Researcher: The site is a strand-rich face of the target where greasy side chains sit next to polar and positively charged ones. A binder has to cover the grease without stranding the polar groups. Our target is the C-type lysozyme inhibitor domain-containing protein from Acinetobacter, and the binder is a nanobody.
Target sequence: MKYFLSLTLLVLAMTGCTSSPKTETLQDKATRNTSADTQVLKFSGPNGLLIFLKSSDNFETALMTDNSGMVYRLKQTVAGSGIRLANNNGVSIHFKRGEGVVEFVKDQPISITEVK
Starting nanobody: QVQLQESGGGLVQAGGSLRLSCAKSGRNFEVLAMGWFRQAPGKEREFVAAINSVIDSINYADSVKGRFTILRDKGMNTAYLQMNSLEPEDTAVYYCAAHLLDPGTGDIYLFWGQGTQVTVSS

Backbone model:
Amino acid sequence: MKYFLSLTLLVLAMTGCTSSPKTETLQDKATRNTSADTQVLKFSGPNGLLIFLKSSDNFETALMTDNSGMVYRLKQTVAGSGIRLANNNGVSIHFKRGEGVVEFVKDQPISITEVK
Amino acid sequence: QVQLQESGGGLVQAGGSLRLSCAKSGRNFEVLAMGWFRQAPGKEREFVAAINSVIDSINYADSVKGRFTILRDKGMNTAYLQMNSLEPEDTAVYYCAAHLLDPGTGDIYLFWGQGTQVTVSS
């Protein structure tokens, strides 16, 4: 059984919460931030894990999705270095210079590396 | 409200085929990703296949590649899982899952269907 599928299945429930309404209306895509660009970062992890982090506001917010089709809205949080994004359900990604850590469950880190 | 409703499960002999359907009804939420998971007795729920519109990709679990095909009907908010060359190990409850965007609030929700039983006899 692949480790990733077990983790994604344990991400229960809290999807009905509070995510920021901030995104991706057609009008927002027409703003100056949309004209700046949409960026997608790709990361690989163990056991065939692929993670994509898509943002149009320089990672103030992002959609994180994986190769099982899970989708998470994340917001930048305070970090000592690099960029950290998280939600209120224990999902986070933190990266610097192409190296990082993702947690689908709080306190269960998975090492990831940016793919170019 | 949003509902996901699976259909098409049943009993089939090994080597046979089934097509599962998952229809989204209710409020007009945008589908960001839609797919299938399954759970056999005594096992954890596992990924089977998904269409991911965030990154325009389709992915399959290794155990079903080449045998299963996921399809989506753009006009009907329906996903299908064509399952060919079924094996007894494919016996499970199959769940549809979707990540849906509420266009009014921008919130993203994960919805699950109630599941449909697939039983493959040898």
Numbering simply runs along each chain as shown. How does the starting design meet the problem?

Modeller: Everything here, structures and outcomes alike, is computed rather than measured, so real binding could turn out differently. In the model, binder residues Leu32 (CDR1), Val54 (CDR2) and His99 (CDR3) pack against target Val71, and Val54 also covers target Leu63. Binder Ile55 sits against target Phe52 and Thr65. The polar side is met by Asn52, which hydrogen-bonds to target Thr65, by Asn59, which hydrogen-bonds to the backbone of target Asn67, and by the backbones of Val54 and Gly106, which reach target Lys54 and Arg73.

Researcher: Start with CDR3. Ile108 lies lightly against target Leu63, Val71 and Arg73. What does Ile108Val do?

Modeller: The variant ranks level with the starting design, so the mutation is not carried forward. Val108 keeps the same light contacts. The pose shifts: Leu32 gains packing on target Leu63, while Ala33 and Phe37 lose theirs on Gly69 and Met70. The gain and losses may roughly cancel.

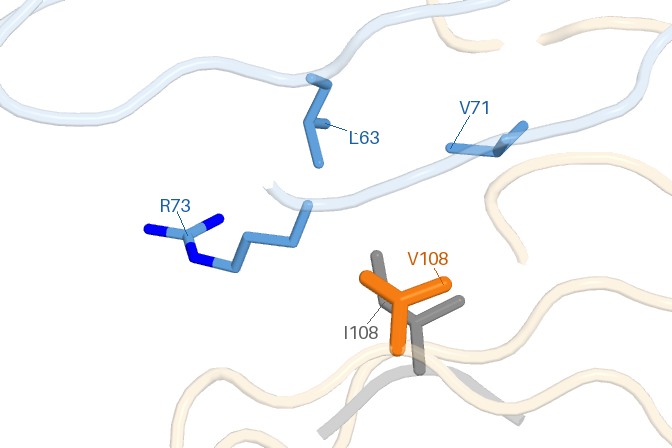
Ile108Val with the old side chain in gray, the new one in orange and target Leu63, Val71 and Arg73 in blue. The close-ups each come from a single predicted structure, whose polar contacts are dashed; the text counts only contacts that most of the models share.

Researcher: Now CDR1. Phe29 has no steady contact with the target. What about Phe29Gly?

Modeller: This variant ranks higher, and it becomes the best design so far. Gly29 doesn't touch the target either, so the benefit is indirect. The binder settles into a somewhat different pose, but the contacts don't show why that pose is favored.

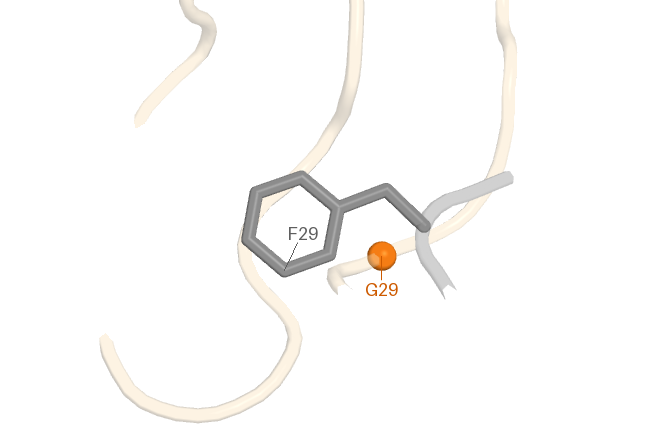
Phe29Gly, with no target residue close enough to be drawn.

Researcher: On that design, take Asn59 in CDR2, whose side chain hydrogen-bonds to the backbone of target Asn67. How does Asn59Leu fare?

Modeller: It is expected to be a much weaker binder, so the best design so far stays. Leu59 only brushes target Asp66 and Asn67, and the pose moves. A likely reason is that leucine cannot make the hydrogen bond that asparagine made.

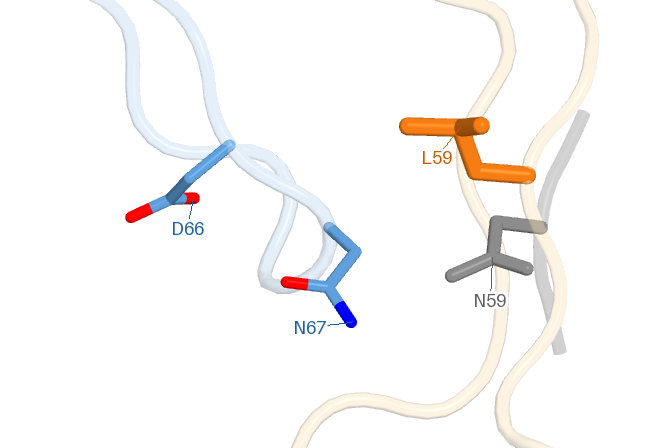
Asn59Leu beside target Asp66 and Asn67.

Researcher: Back to position 108, where isoleucine now packs on target Arg73. What does Ile108Tyr do?

Modeller: The predicted effect is strongly negative, and the mutation is dropped. The model finds no placement it can trust for this variant, so no new contacts can be read. Tyrosine is larger than isoleucine and may simply not fit here.

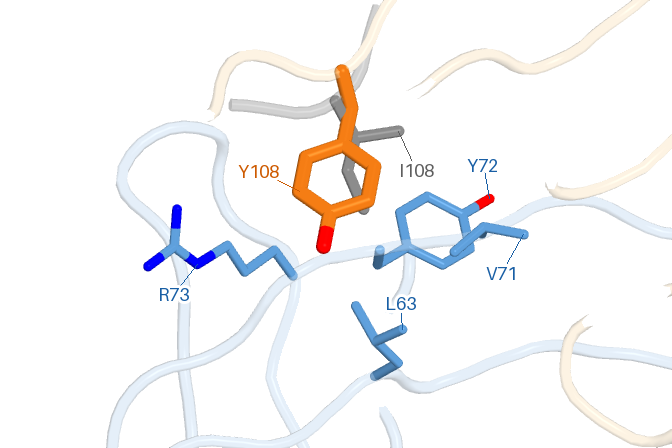
Ile108Tyr near target Leu63, Val71, Tyr72 and Arg73.

Researcher: Ala33 in CDR1 lies lightly against target Gly69 and Val71. And Ala33Asn?

Modeller: The modelled interaction gets much weaker, and Ala33 stays. The docked position is no longer reliable. Asparagine is bulkier and more polar than alanine, and either property could be the trouble in such a close spot.

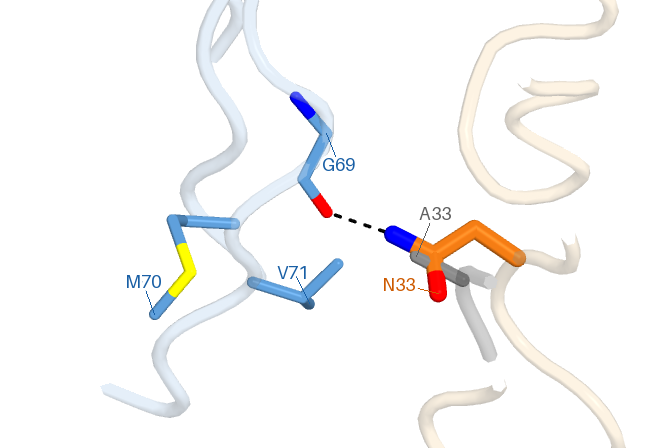
Ala33Asn near target Gly69, Met70 and Val71.

Researcher: Asn52 in CDR2 hydrogen-bonds to target Thr65. Valine is close in size but has no polar group. What is the result of Asn52Val?

Modeller: This variant ranks far lower, and Asn52 is kept. The prediction gives no dependable pose. The loss fits a need for the hydrogen bond to Thr65, which valine's side chain cannot make.

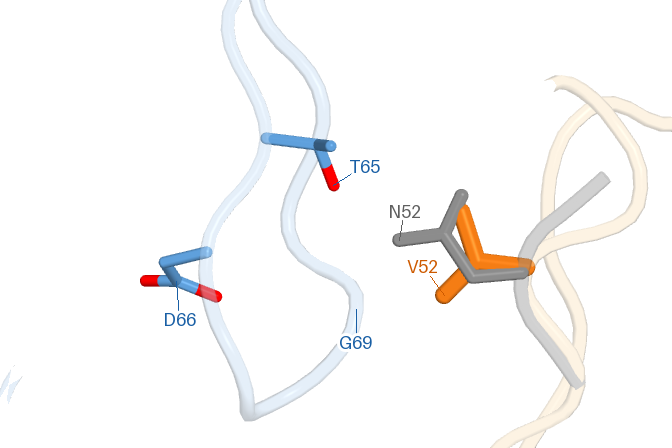
Asn52Val, laid onto the earlier design's pose, near target Thr65, Asp66 and Gly69.

Researcher: Ile108Val comes up again, this time on the design that carries Phe29Gly. Does the new background matter?

Modeller: It does: the variant now ranks higher and becomes the best design so far, carrying both Phe29Gly and Ile108Val. In the shifted pose, Val108 packs on target Val71, where Ile108 had packed on Arg73. The smaller side chain may suit this pose better, bringing two greasy residues together.

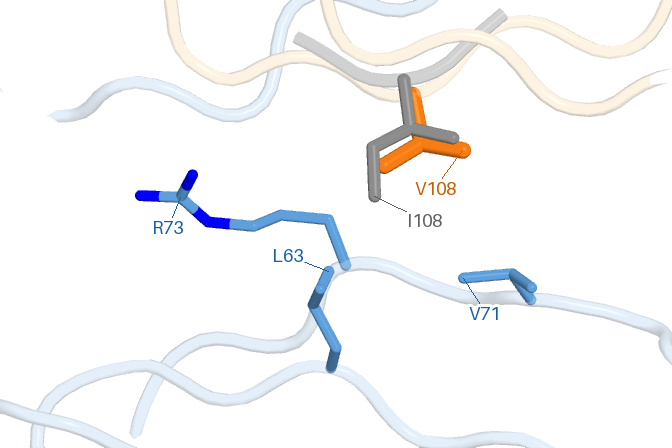
Ile108Val, with the old binder laid onto the new pose, near target Leu63, Val71 and Arg73.

Researcher: Next, three mutations at once: Asn52Arg and Ile55Thr in CDR2, and Asp107Thr in CDR3. Asp107 has no steady target contact at this point. What happens?

Modeller: Together they are expected to give a much weaker binder, and none is kept. The variant has no settled position on the target. Asn52's hydrogen bond to Thr65 and Ile55's packing on Phe52 and Thr65 were both put at risk, but the trio can't be separated.

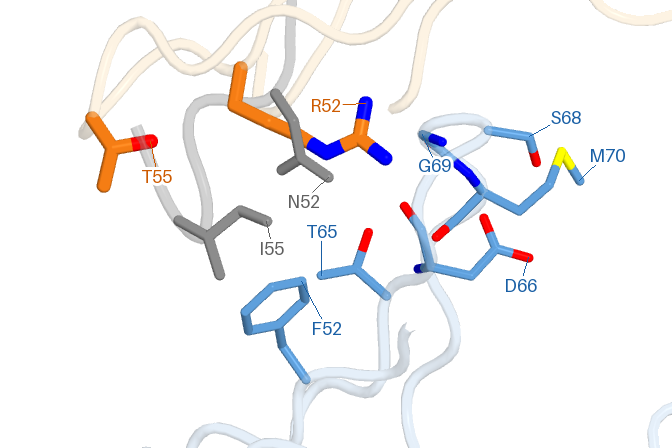
Asn52Arg and Ile55Thr, laid onto the earlier design's pose, near target Phe52, Thr65, Asp66, Ser68, Gly69 and Met70.

Researcher: Tyr109 in CDR3 doesn't steadily touch the target. What does Tyr109Gly do?

Modeller: The modelled interaction gets weaker, and Tyr109 stays. Neither residue contacts the target, yet the pose moves. Perhaps the tyrosine helps hold the loop in shape, since glycine is far more flexible, but the contacts alone can't confirm that.

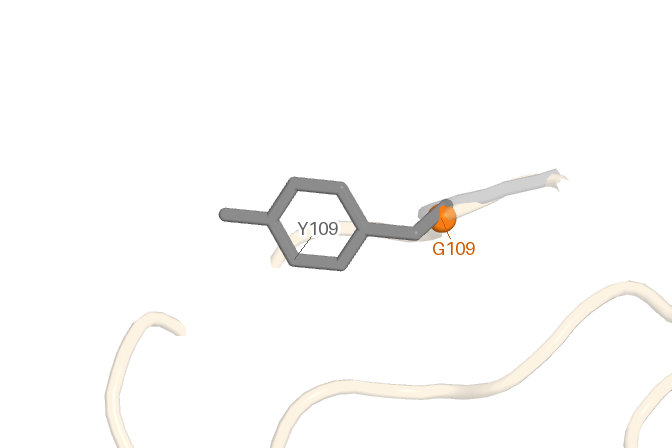
Tyr109Gly, with the old binder laid onto the new pose and no target residue close enough to be drawn.

Researcher: Consider Gly106Asp, Asp107Glu and Tyr109Leu together. The backbone of Gly106 already hydrogen-bonds to target Arg73. Does more acid nearby help?

Modeller: Not in this combination, which ranks lower and is set aside. Asp106 keeps the backbone hydrogen bond and adds a salt bridge to Arg73, while Glu107 just grazes target Lys75. Leu109 makes no steady contact. So a new salt bridge did not rescue the set, and the contacts don't say which mutation costs most.

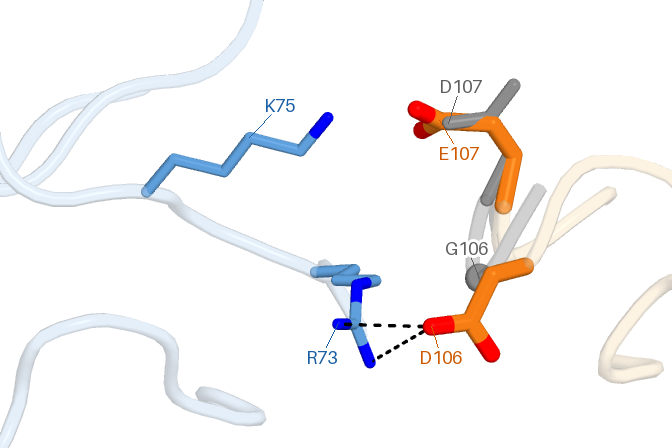
Gly106Asp and Asp107Glu, with the old binder laid onto the new pose, near target Arg73 and Lys75.

Researcher: Leu110, also in CDR3, lies lightly against target Met70. Would an aromatic ring do more? Try Leu110Phe.

Modeller: The predicted effect is strongly negative, so Leu110 remains. Phe110 does pack more fully on Met70, but the whole pose shifts. Better local contact evidently isn't enough, and the listed contacts don't explain the size of the loss.

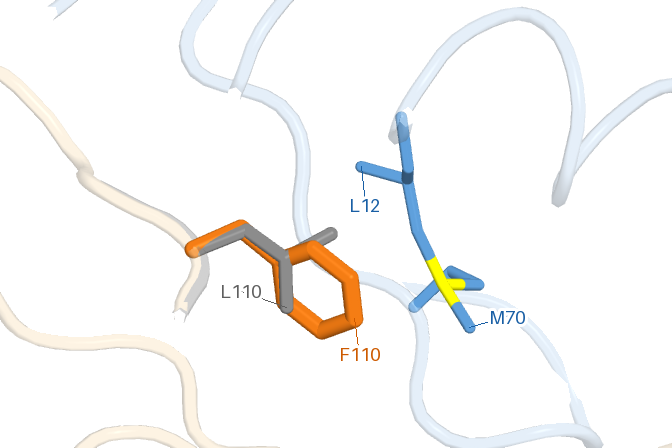
Leu110Phe, with the old binder laid onto the new pose, near target Leu12 and Met70.

Researcher: Another trio: Val54Tyr in CDR2, with Asp107Trp and Tyr109Ile in CDR3. Val54 packs on target Lys54, Leu63, Thr65 and Val71, and its backbone hydrogen-bonds to Lys54.

Modeller: This variant ranks far lower, and the best design so far is unchanged. No trustworthy pose comes out. Putting a bulky tyrosine in place of the well-packed Val54 is one plausible cause, though the other two mutations may share the blame.

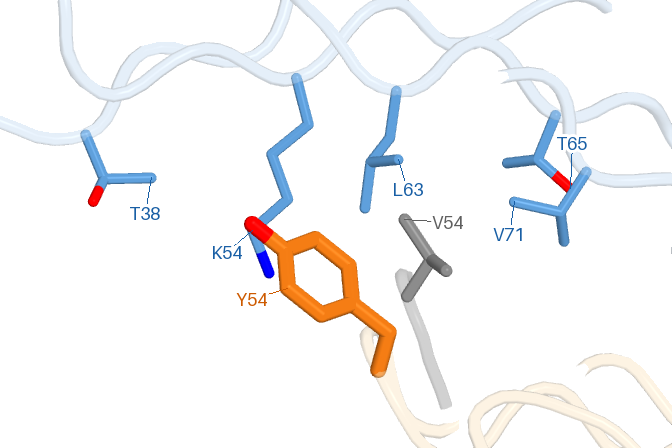
Val54Tyr, laid onto the earlier design's pose, near target Thr38, Lys54, Leu63, Thr65 and Val71.

Researcher: Position 108 once more, where valine now packs on target Val71. What does Val108Trp do?

Modeller: It is predicted to bind much more weakly, and Val108 stays. The model can't place the variant with confidence. As with tyrosine here, size is the likely problem: tryptophan is far larger than valine.

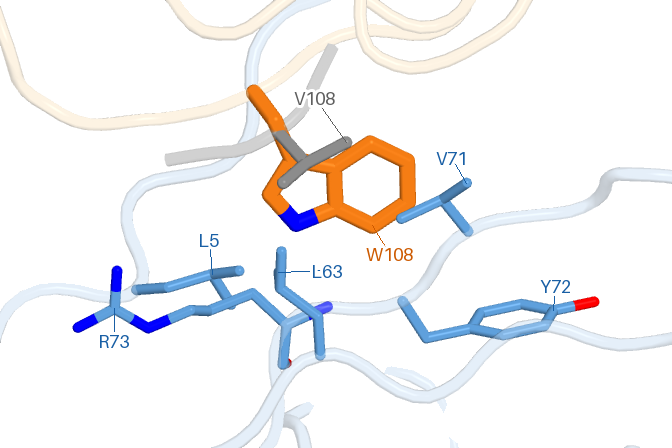
Val108Trp, laid onto the earlier design's pose, near target Leu5, Leu63, Val71, Tyr72 and Arg73.

Researcher: And Leu110Asp, which puts a short, negatively charged side chain near target Met70?

Modeller: The modelled interaction gets much weaker, so the mutation goes no further. The complex has no clear arrangement. A short acidic group is a poor partner for greasy Met70, which may be part of the reason.

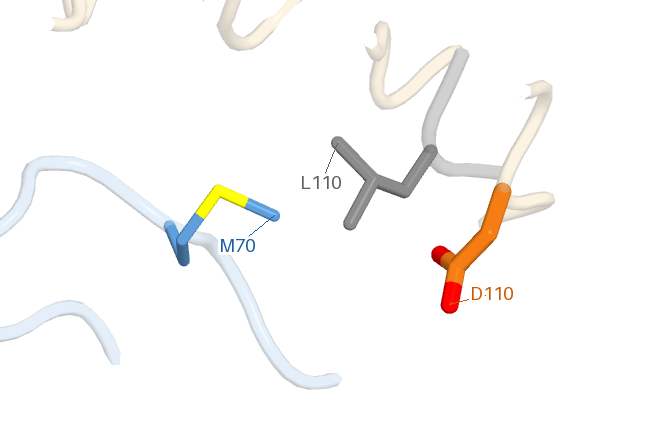
Leu110Asp near target Met70.

Researcher: Ile55 in CDR2 packs on target Phe52 and Thr65. How about Ile55Gln, similar in length but polar?

Modeller: The variant drops far down the ranking, and Ile55 is retained. Its pose can't be relied on. Glutamine is a weaker match for aromatic Phe52 than greasy isoleucine, which probably contributes.

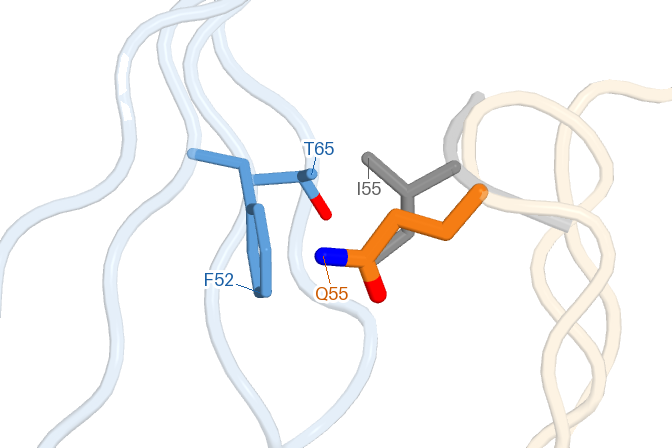
Ile55Gln, laid onto the earlier design's pose, near target Phe52 and Thr65.

Researcher: Now Leu32Arg in CDR1, Ala50Asn in CDR2 and Asp107Ser in CDR3. Leu32 lies lightly on target Leu63 and Val71, and Ala50 on Ser68 and Gly69.

Modeller: As a set they are expected to make a much weaker binder, and all three are dropped. The binding position becomes uncertain. Arginine's charge suits neither Leu63 nor Val71, and asparagine is larger than alanine, but nothing here isolates either effect.

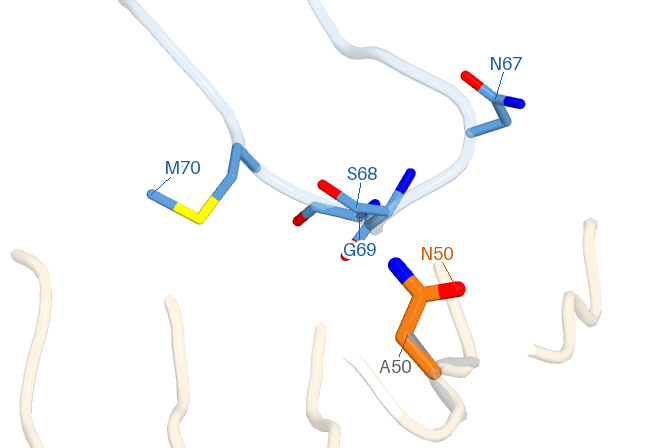
Ala50Asn, laid onto the earlier design's pose, near target Asn67, Ser68, Gly69 and Met70.

Researcher: Asp107 on its own, then, with its charge reversed: Asp107Lys?

Modeller: That ranks lower, and Asp107 stays. Lys107 lightly touches target Glu24 and Thr25, but the pose shifts and Val108 loses its packing on Val71. The new touch near an acidic residue seems not to repay that loss.

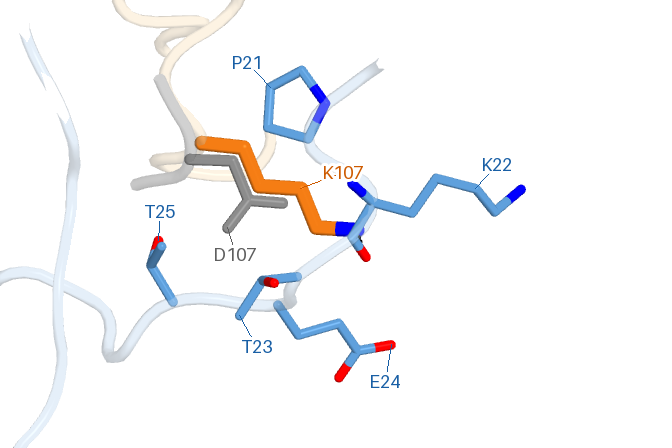
Asp107Lys, with the old binder laid onto the new pose, near target Pro21, Lys22, Thr23, Glu24 and Thr25.

Researcher: Next come Asn52Asp, His99Tyr and Tyr109Phe. His99, in CDR3, packs on target Met70 and Val71 and hydrogen-bonds to the backbone of Val71.

Modeller: The predicted effect of the three is strongly negative, and the best design so far holds. No firm pose emerges. Two contact residues, Asn52 and His99, changed at once, so the loss can't be assigned to either, or to Tyr109Phe.

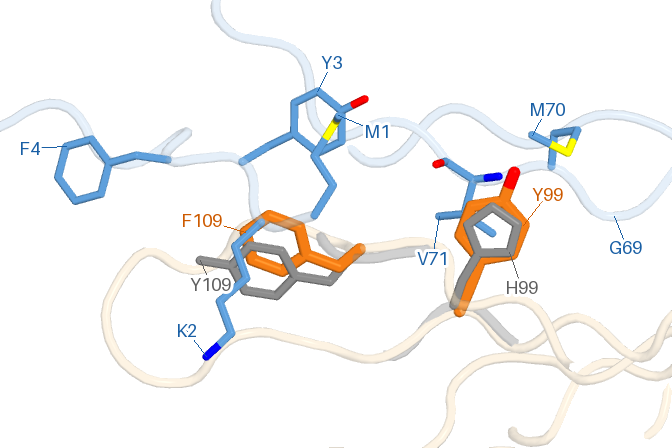
His99Tyr and Tyr109Phe, laid onto the earlier design's pose, near target Met1, Lys2, Tyr3, Phe4, Gly69, Met70 and Val71.

Researcher: And Asp102Asn, Gly104Ser and Leu110Arg, all in CDR3? Neither Asp102 nor Gly104 has a steady target contact.

Modeller: Together they rank higher, and all three are carried forward. Arg110 packs on target Met70, where Leu110 only touched it, and binder Trp112 gains packing there too. Arginine's long side chain may help cover Met70, but Asn102 and Ser104, still without steady contacts, could also contribute.

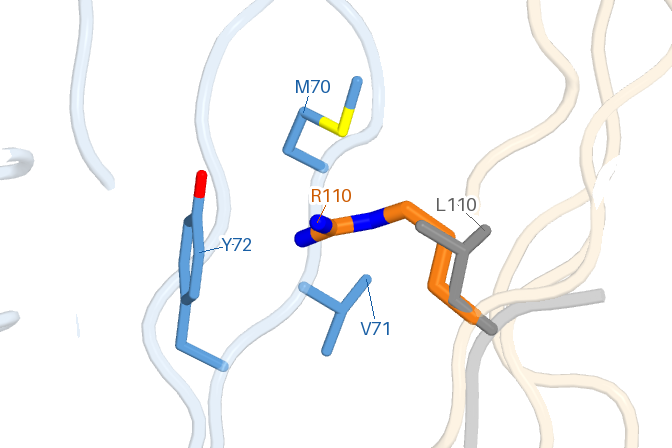
Leu110Arg near target Met70, Val71 and Tyr72.

Researcher: Which design stands as the overall best?

Modeller: The one just described. It carries Phe29Gly, Ile108Val, Asp102Asn, Gly104Ser and Leu110Arg, and is predicted to be a far stronger binder than the start.
Final nanobody: QVQLQESGGGLVQAGGSLRLSCAKSGRNGEVLAMGWFRQAPGKEREFVAAINSVIDSINYADSVKGRFTILRDKGMNTAYLQMNSLEPEDTAVYYCAAHLLNPSTGDVYRFWGQGTQVTVSS

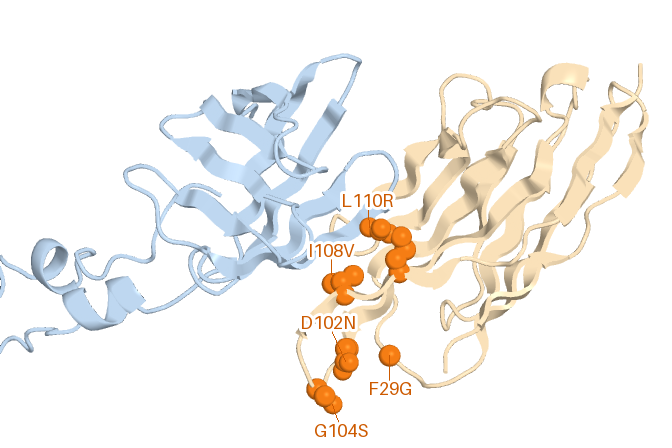
The whole final complex, with the target in pale blue, the binder in pale orange and the side chains that differ from the start as orange spheres.

Researcher: So what does this target want from a binder?

Modeller: The predictions favor compact, greasy side chains over target Leu63, Thr65 and Val71. Ile55 is the clearest case, since glutamine alone does badly there. Val54 and Leu32 look similar, but were tested only in groups. At 108, valine is favored in the improved background, and tyrosine and tryptophan are best avoided.

Polar contacts matter as well. Keep Asn52 for Thr65, as losing its polar group is costly. Asn59Leu also did badly, although Asn59's contact is not among those listed for the final model. Keep Ala33 small.

Near Arg73, the Gly106 backbone makes a hydrogen bond, and in the final model Asp107 forms a salt bridge. Lysine at 107 is disfavored, and adding acid at 106 came only within a losing group. Over Met70, arginine at 110 came with a gain, though not alone, while phenylalanine and aspartate did badly. His99 also packs there, and its replacement was never isolated.

Finally, residues that don't touch the target still count: Phe29Gly helps and Tyr109Gly hurts, both without direct contact.